User: The target is a bacterial protein of the TrpR-like YerC/YecD family, possibly just one domain of it. Its site combines the N-terminus with a helix and loop near the C-terminus, and the binder is an antibody Fv.

Target: MELEKQLQSKETRELARAILRLRNEEEALMFFRDLFTLEELADASRRWAVARMLEKKMTFDEIERKTGMSSATIARVNYWIHHGMGGYKLMLKRCS

Starting binder: VH: QVQLQESGPGLVKPSQTLSLTCSFSGFSLSTNGMGVGWIRQPSGKGLEWLAYIFFDDDKAYNPSLKSRLTISKDTSKNQVSLKITSVTAADTAVYFCARIFLGVLDYWGQGTLVTVSS VL: DIQMTQSTSSLSASVGDRVTITCRASQRVLEFLAWYQQKPGKAVKLLIYYASDLESGVPSRFSGSGSGTDYTLTISSLQQEDFATYFCQQHLTGEWTFGQGTKLEIK

Predicted complex (target, then binder):
Amino acid sequence: MELEKQLQSKETRELARAILRLRNEEEALMFFRDLFTLEELADASRRWAVARMLEKKMTFDEIERKTGMSSATIARVNYWIHHGMGGYKLMLKRCS
Amino acid sequence: QVQLQESGPGLVKPSQTLSLTCSFSGFSLSTNGMGVGWIRQPSGKGLEWLAYIFFDDDKAYNPSLKSRLTISKDTSKNQVSLKITSVTAADTAVYFCARIFLGVLDYWGQGTLVTVSS
Amino acid sequence: DIQMTQSTSSLSASVGDRVTITCRASQRVLEFLAWYQQKPGKAVKLLIYYASDLESGVPSRFSGSGSGTDYTLTISSLQQEDFATYFCQQHLTGEWTFGQGTKLEIK
């Protein structure tokens, strides 16, 4: 299994490099507001919140009640924490 | 080219410790998202997952065997080792190591037979 | 743990046939399901992951589908080299579990 073709694309790598140029929270909010729909941004924000709650050892039921996210979505976030590229783990550590 | 190869003792006496080594090439455990897992297959039977270890030293063990299993890695040697203590005839199997990428076992070794016998 | 059941232990089919192999999970696996091919004397080969994603180098006659607890591997036109045992595996949880296998015999 090779790295997914979308992650290897020039367009995706250029976006990643642009994100690395953000200097503060205000610039990130400006760029994300322009880049994403509000629904996409809300979904991403909730997934990040779920990841933080899972690190704090909250149960799936507690997270579902707090966020309104389905148990299936919470399980998918948990999968990518443990079996992904390590991106969630990296940022959970840096933001703690 | 990704390749994995298992090495082991062939024959082990009951109650002893079985030690296995997975040697691999074409990838590194320093790469994000990479891991190595161990799977065994008794003759004529199905596959049983034993353990895995990831690039960040995250580990897991099959709960039914956890007290007998130890997995470790040597990233500089491209090796992963598995030890199984207190073996019995039930541990007779072909043992495979496999690469894990994004939670998927995408490349397997050819396996090594281990027989537990007096 | 999540038990994986392949209700058929062996199938016989002819070259050119369409073959379907089924796998049932004891609980939802959210499409984190893989299919493997095992031939005597050869390394186990990944065919399908994430229920329907075809591994690079696997012929397009192989496909996977399913959701919830019920999953299938389909070979659209059986070839002689497809004689093998096929295993499903859930990869959702860290306690990975395999089906017991389905042996495909070409006759």

How do the two fit together?

Model: All structures and binding effects here are computed, not measured in a laboratory. HC and LC mark the binder's heavy and light chains, each numbered sequentially rather than by an antibody scheme.

Target Met1 is surrounded by CDR-H3, LC Tyr49 and LC Glu55. CDR-L1 lies against the target helix carrying Arg76 and Tyr79. In CDR-H2, HC Tyr52 and Phe54 rest on target His83, while HC Asp56 and Asp58 form salt bridges with target Lys89. Each design modifies the best one so far, called the template.

User: What's the effect of LC Y49T/E55I on binding?

Model: Negative, and strongly so in the prediction. In the template, both residues pack on target Met1, and LC Glu55 also hydrogen-bonds to its backbone. Threonine offers less surface than tyrosine, and an isoleucine side chain cannot make that bond, so the pair probably loosens the hold on the N-terminus. The design has no reliable pose to confirm this.

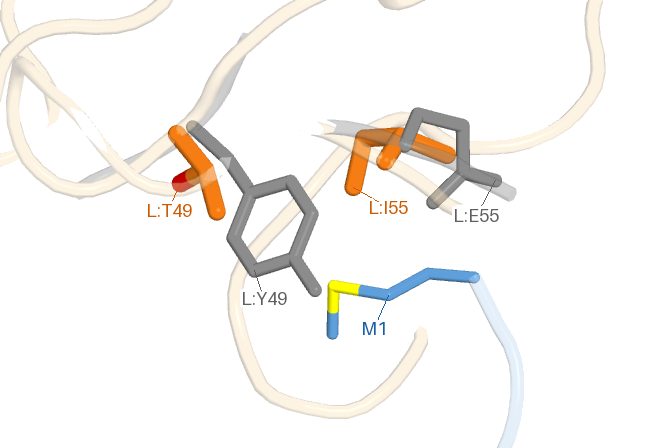
LC Y49T/E55I is overlaid on the template's pose near target Met1, with old side chains gray, new ones orange and target residues blue. Only one of the repeated predictions is pictured each time, with dashes for its possible hydrogen bonds; only those that persist from model to model count as bonds in the text.

User: True or false: with HC N32P/LC W96Y, the binder no longer binds as well as the template.

Model: False; it is predicted to bind better, and this becomes the template. HC Pro32 in CDR-H1 packs against target Met85, as the asparagine does. In CDR-L3, LC Trp96 only grazes target His83, whereas tyrosine settles against it. The smaller ring may fit better, though either edit could supply the gain.

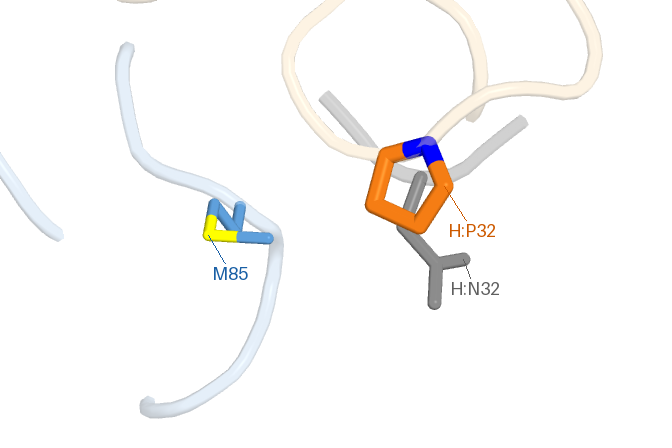
HC N32P is shown beside target Met85.

User: What happens to binding if we go with LC F32W/G94A?

Model: Predicted binding gets weaker. LC residue 32 lies on target Tyr79 with either ring, and LC residue 94 only brushes target His83 before and after. Nearby, LC Leu30 loses its packing on target Arg76. The added bulk may shift the light-chain loops without earning a new contact.

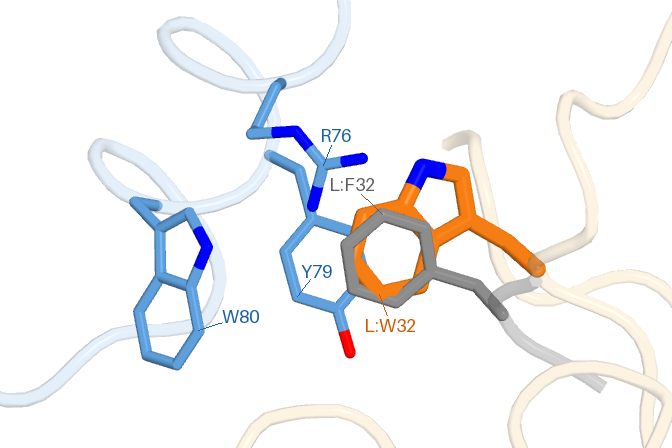
LC F32W is shown with target Arg76, Tyr79 and Trp80.

User: What happens to affinity when HC F55V/LC E31Y is introduced?

Model: Computed affinity falls. In the template, HC Phe55 rests on target Met85, and LC Glu31 forms a salt bridge with target Arg76. Neither replacement keeps a steady contact, and LC Leu92 also comes off target Tyr79. Valine seems too short to reach, and tyrosine lacks the charge that complements arginine.

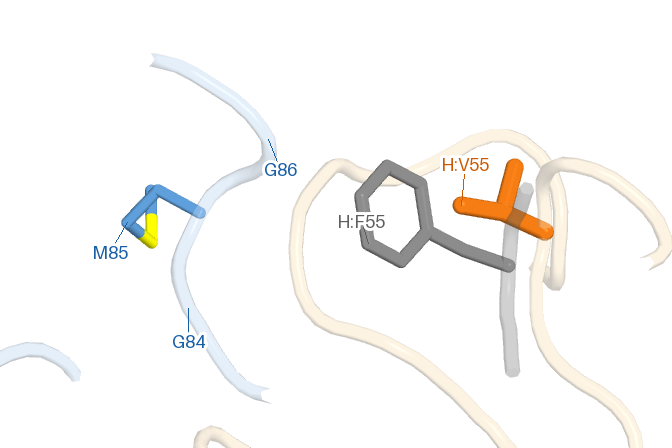
HC F55V is shown with target Gly84, Met85 and Gly86.

User: Does HC P32W/F54S undermine what the template already does well?

Model: Yes, it undermines the modelled binding. HC Trp32 keeps the contact with target Met85 and reaches target Leu90 too, but HC Ser54 gives up the phenylalanine's packing on target His83. The extra reach may not repay the loss of a hydrophobic side chain beside that histidine.

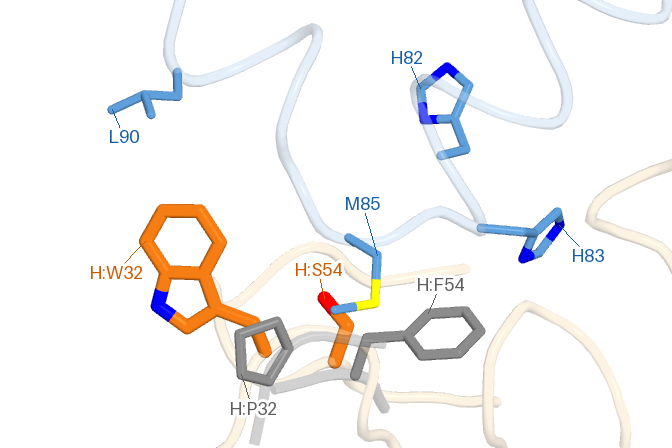
HC P32W/F54S is shown with target His82, His83, Met85 and Leu90.

User: How does LC Y50L/L92A affect binding?

Model: Negatively, by prediction. LC Tyr50 in CDR-L2 skims target Met1, Tyr79 and Trp80, while leucine finds no lasting partner. Trimming LC Leu92 to alanine reduces its packing on target Tyr79 to a light touch. Target Arg76 meanwhile trades LC Leu30 for LC Phe32. Thinner coverage of target Tyr79 is a plausible cost.

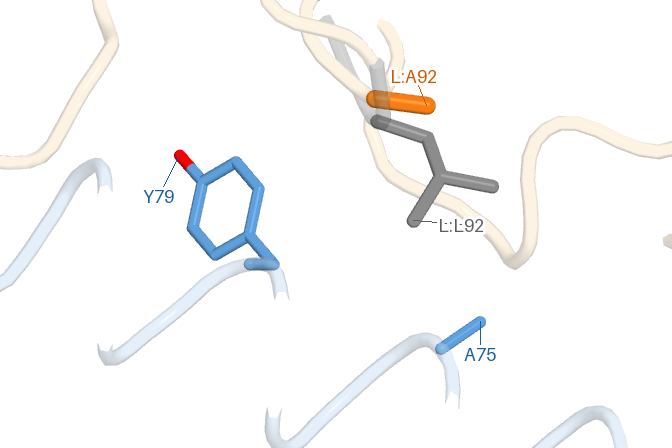
LC L92A is shown with target Ala75 and Tyr79.

User: True or false: HC D58L/L102H binds less well than the template.

Model: True; it is expected to bind far less well. In the template, HC Asp58 pairs with target Lys89, while HC Leu102 in CDR-H3 packs on target Trp80 and Gly84 and bonds through its backbone to target Tyr79. Leucine at HC 58 cannot keep the salt bridge, which may matter, but the new pose is uncertain and the two edits cannot be separated.

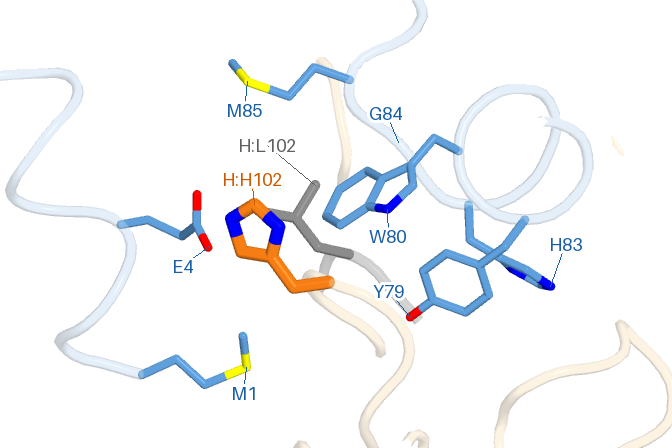
HC L102H is overlaid on the template's pose among target Met1, Glu4, Tyr79, Trp80, His83, Gly84 and Met85.

User: What happens to binding with HC D58N/G103S?

Model: It gets much weaker in the prediction, with no dependable pose. Asparagine keeps the shape of HC Asp58 but drops the charge that pairs with target Lys89. HC Gly103 lightly touches target Tyr79 and His83, where even serine might crowd the interface or restrict the loop. Either edit could be responsible.

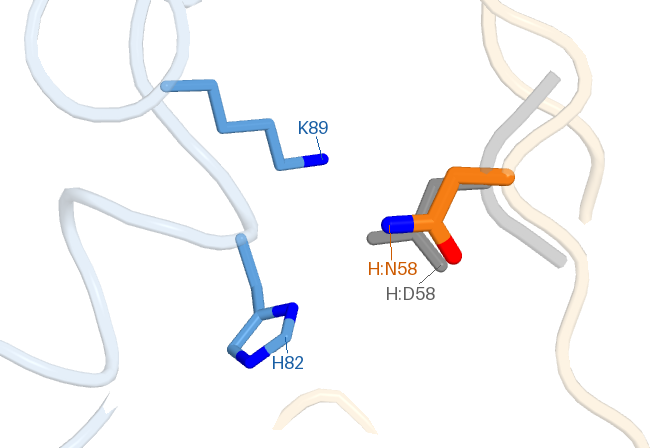
HC D58N is overlaid on the template's pose near target His82 and Lys89.

User: Where does affinity go when HC P32D/L102D/LC L92E is introduced?

Model: Predicted affinity falls sharply, and the binder cannot be placed with confidence. In the template, HC Pro32 covers target Met85, HC Leu102 covers target Trp80 and Gly84, and LC Leu92 covers target Tyr79. All three become carboxylates, which are probably costly to strip of water against such largely nonpolar surfaces.

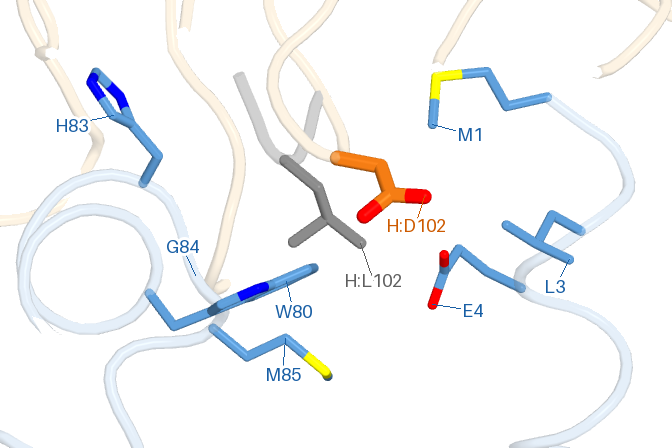
HC L102D is overlaid on the template's pose among target Met1, Leu3, Glu4, Trp80, His83, Gly84 and Met85.

User: Does HC F55Y/G103K/LC L30D undermine the template's binding?

Model: Yes, severely, according to the prediction. The template has HC Phe55 on target Met85, HC Gly103 close to target Tyr79 and His83, and LC Leu30 on target Ala72 and Arg76. Lysine may not fit where glycine sits, and aspartate removes a hydrophobic surface. Without a trustworthy pose, neither these nor the tyrosine's added hydroxyl can be singled out.

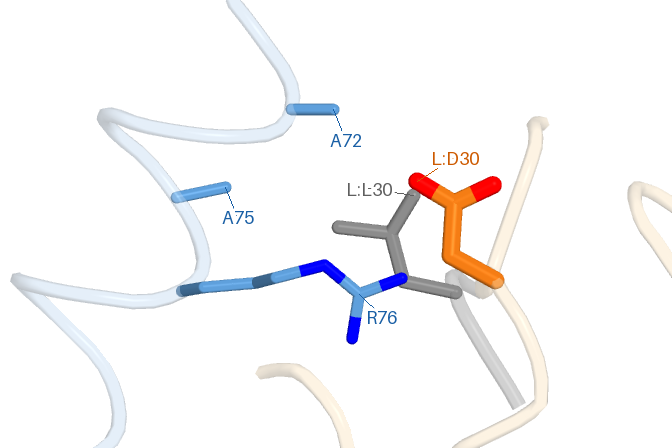
LC L30D is overlaid on the template's pose near target Ala72, Ala75 and Arg76.

User: What's the effect of HC D106M/LC Y49W?

Model: Negative, by a large computed margin. HC Asp106 and the framework residue LC Tyr49 both sit against target Met1 in the template. Larger side chains could crowd it, and losing the acid could weaken attraction to the target's free amino terminus. Both ideas are tentative, because the new pose is unresolved.

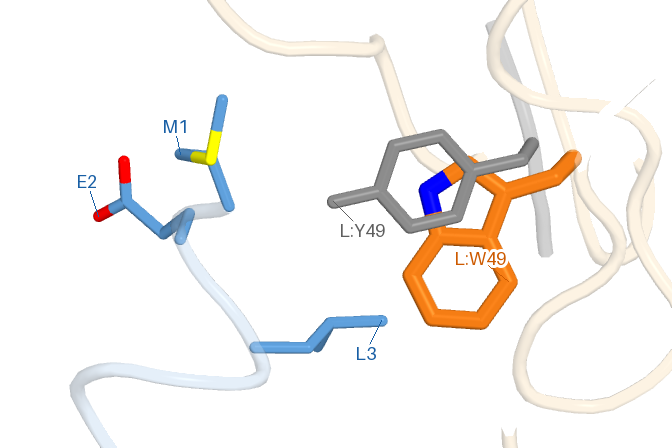
LC Y49W is shown with target Met1, Glu2 and Leu3.

User: True or false: with HC F54L/F55G/L102H, the binder falls short of the template.

Model: False; predicted binding is better, and this becomes the template. HC His102 keeps the backbone bond to target Tyr79 and shifts its packing from target Trp80 and Gly84 to Leu3, Glu4 and Met85. It also hydrogen-bonds to target Glu4 and the backbone of target His83. Elsewhere, HC Gly33 gains a backbone bond with target Gly84, HC Tyr52 bonds to target His83, and HC Asp56 packs on target Lys89.

In exchange, HC Leu54 only grazes target His82 and His83, HC Gly55 lets go of target Met85, and LC Leu92 leaves target Tyr79. The new hydrogen bonds plausibly outweigh these losses. Since histidine is accommodated here, the result for HC D58L/L102H may reflect the missing aspartate or the different neighbors.

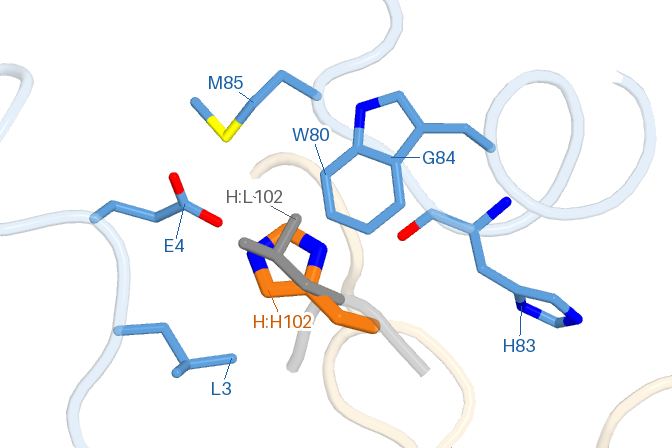
HC L102H is shown with target Leu3, Glu4, Trp80, His83, Gly84 and Met85.

User: What happens to binding if we go with HC Y52K/LC R28L?

Model: Modelled binding gets weaker. HC Lys52 both packs on and hydrogen-bonds to target His83, just as tyrosine does, and replacing LC Arg28 removes only a faint contact with target Ser71. The contacts do not explain the drop, though a flexible lysine may hold histidine less firmly than a rigid ring.

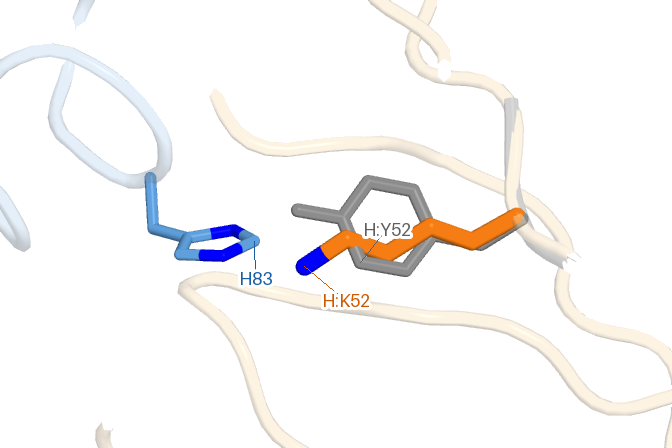
HC Y52K is shown beside target His83.

User: What happens to affinity when HC H102S/LC Y50M is introduced?

Model: Affinity is predicted to fall. HC Ser102 retains only the backbone bond to target Tyr79, and the bond between HC Gly33 and target Gly84 disappears. LC Met50 loses the tyrosine's light contacts, although HC Phe101 picks up target Glu2. Serine is probably too small to span the target's N-terminal segment and its His83 region.

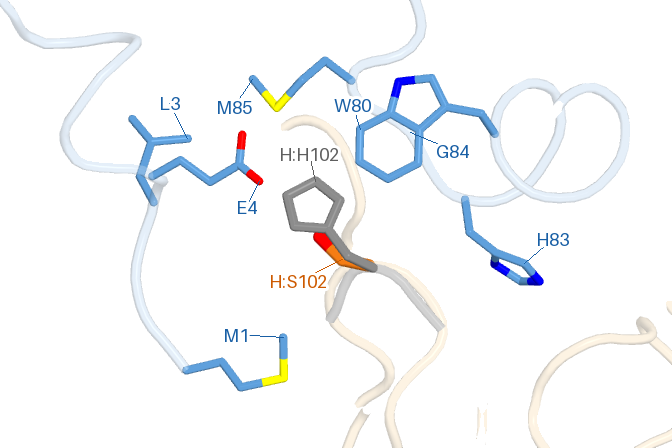
HC H102S is shown with target Met1, Leu3, Glu4, Trp80, His83, Gly84 and Met85.

User: Does HC D106L/Y107R/LC Y50F undermine what the template does well?

Model: Yes, computed binding is weaker, although contacts increase. LC Phe50 packs on target Leu3 and Tyr79, which tyrosine only skims, and HC Asp58 gains target His82. HC Leu106 still meets target Met1, and HC residue 107 has no steady partner either way. The contacts leave the result unexplained; one possibility is that removing an acid and adding a base disfavors the target's positive amino terminus.

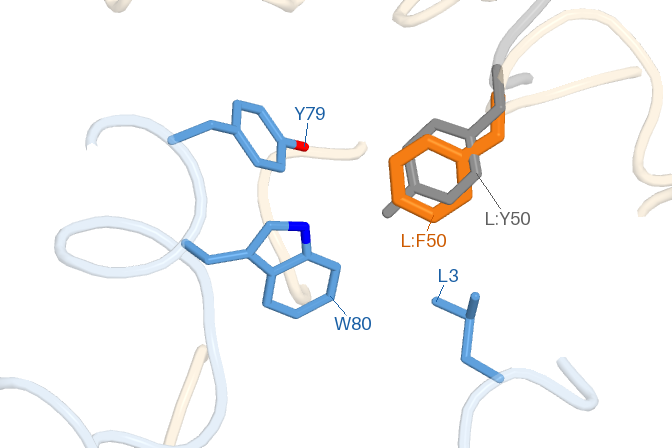
LC Y50F is shown with target Leu3, Tyr79 and Trp80.

User: What's the effect of HC G55F/LC D53N on binding?

Model: Positive, as predicted affinity goes, so both edits join the template. HC Phe55 restores the packing on target Met85 that glycine cannot provide, while LC residue 53 makes no steady contact in either form. LC His91 gains packing on target Tyr79, whereas HC Asp56 loses it on target Lys89 and LC Leu30 on target Arg76. The restored ring is the likelier contributor, though it is not tested alone.

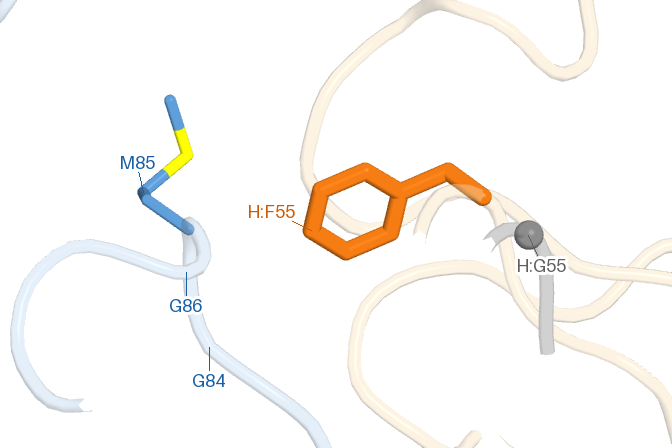
HC G55F is shown with target Gly84, Met85 and Gly86.

User: Which design is best overall?

Model: This last one, which differs from the start by HC N32P/F54L/L102H and LC D53N/W96Y. It is predicted to bind far better than the start, with a confidently modelled interface.

Final binder: VH: QVQLQESGPGLVKPSQTLSLTCSFSGFSLSTPGMGVGWIRQPSGKGLEWLAYILFDDDKAYNPSLKSRLTISKDTSKNQVSLKITSVTAADTAVYFCARIFHGVLDYWGQGTLVTVSS VL: DIQMTQSTSSLSASVGDRVTITCRASQRVLEFLAWYQQKPGKAVKLLIYYASNLESGVPSRFSGSGSGTDYTLTISSLQQEDFATYFCQQHLTGEYTFGQGTKLEIK

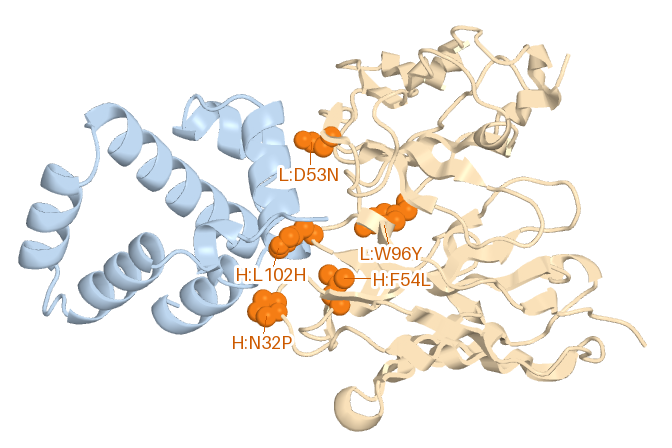
The whole final complex shows the target in pale blue, the binder in pale orange and side chains that differ from the start as orange spheres.

User: What does this target want from a binder?

Model: The edits come in groups, so preferences at single positions are inferences. The predictions favor enclosing target Met1 with HC Phe101, Val104 and Asp106 and LC Leu46, Tyr49 and Glu55, a mix of hydrophobic and acidic side chains. At HC 102 they favor histidine, whose packing and hydrogen bonds link target Glu4 to the His83 region.

They also favor HC Pro32 and Phe55 against target Met85, HC Tyr52 against target His83, and the rings of LC Phe32 and His91 against target Tyr79. Acids at HC 56 and 58 complement target Lys89.

They disfavor designs that remove the acid at HC 58 or 106, replace LC Tyr49, enlarge HC Gly103, shrink HC 102 to serine, or put carboxylates on the nonpolar surface of target Tyr79, Trp80 and Met85.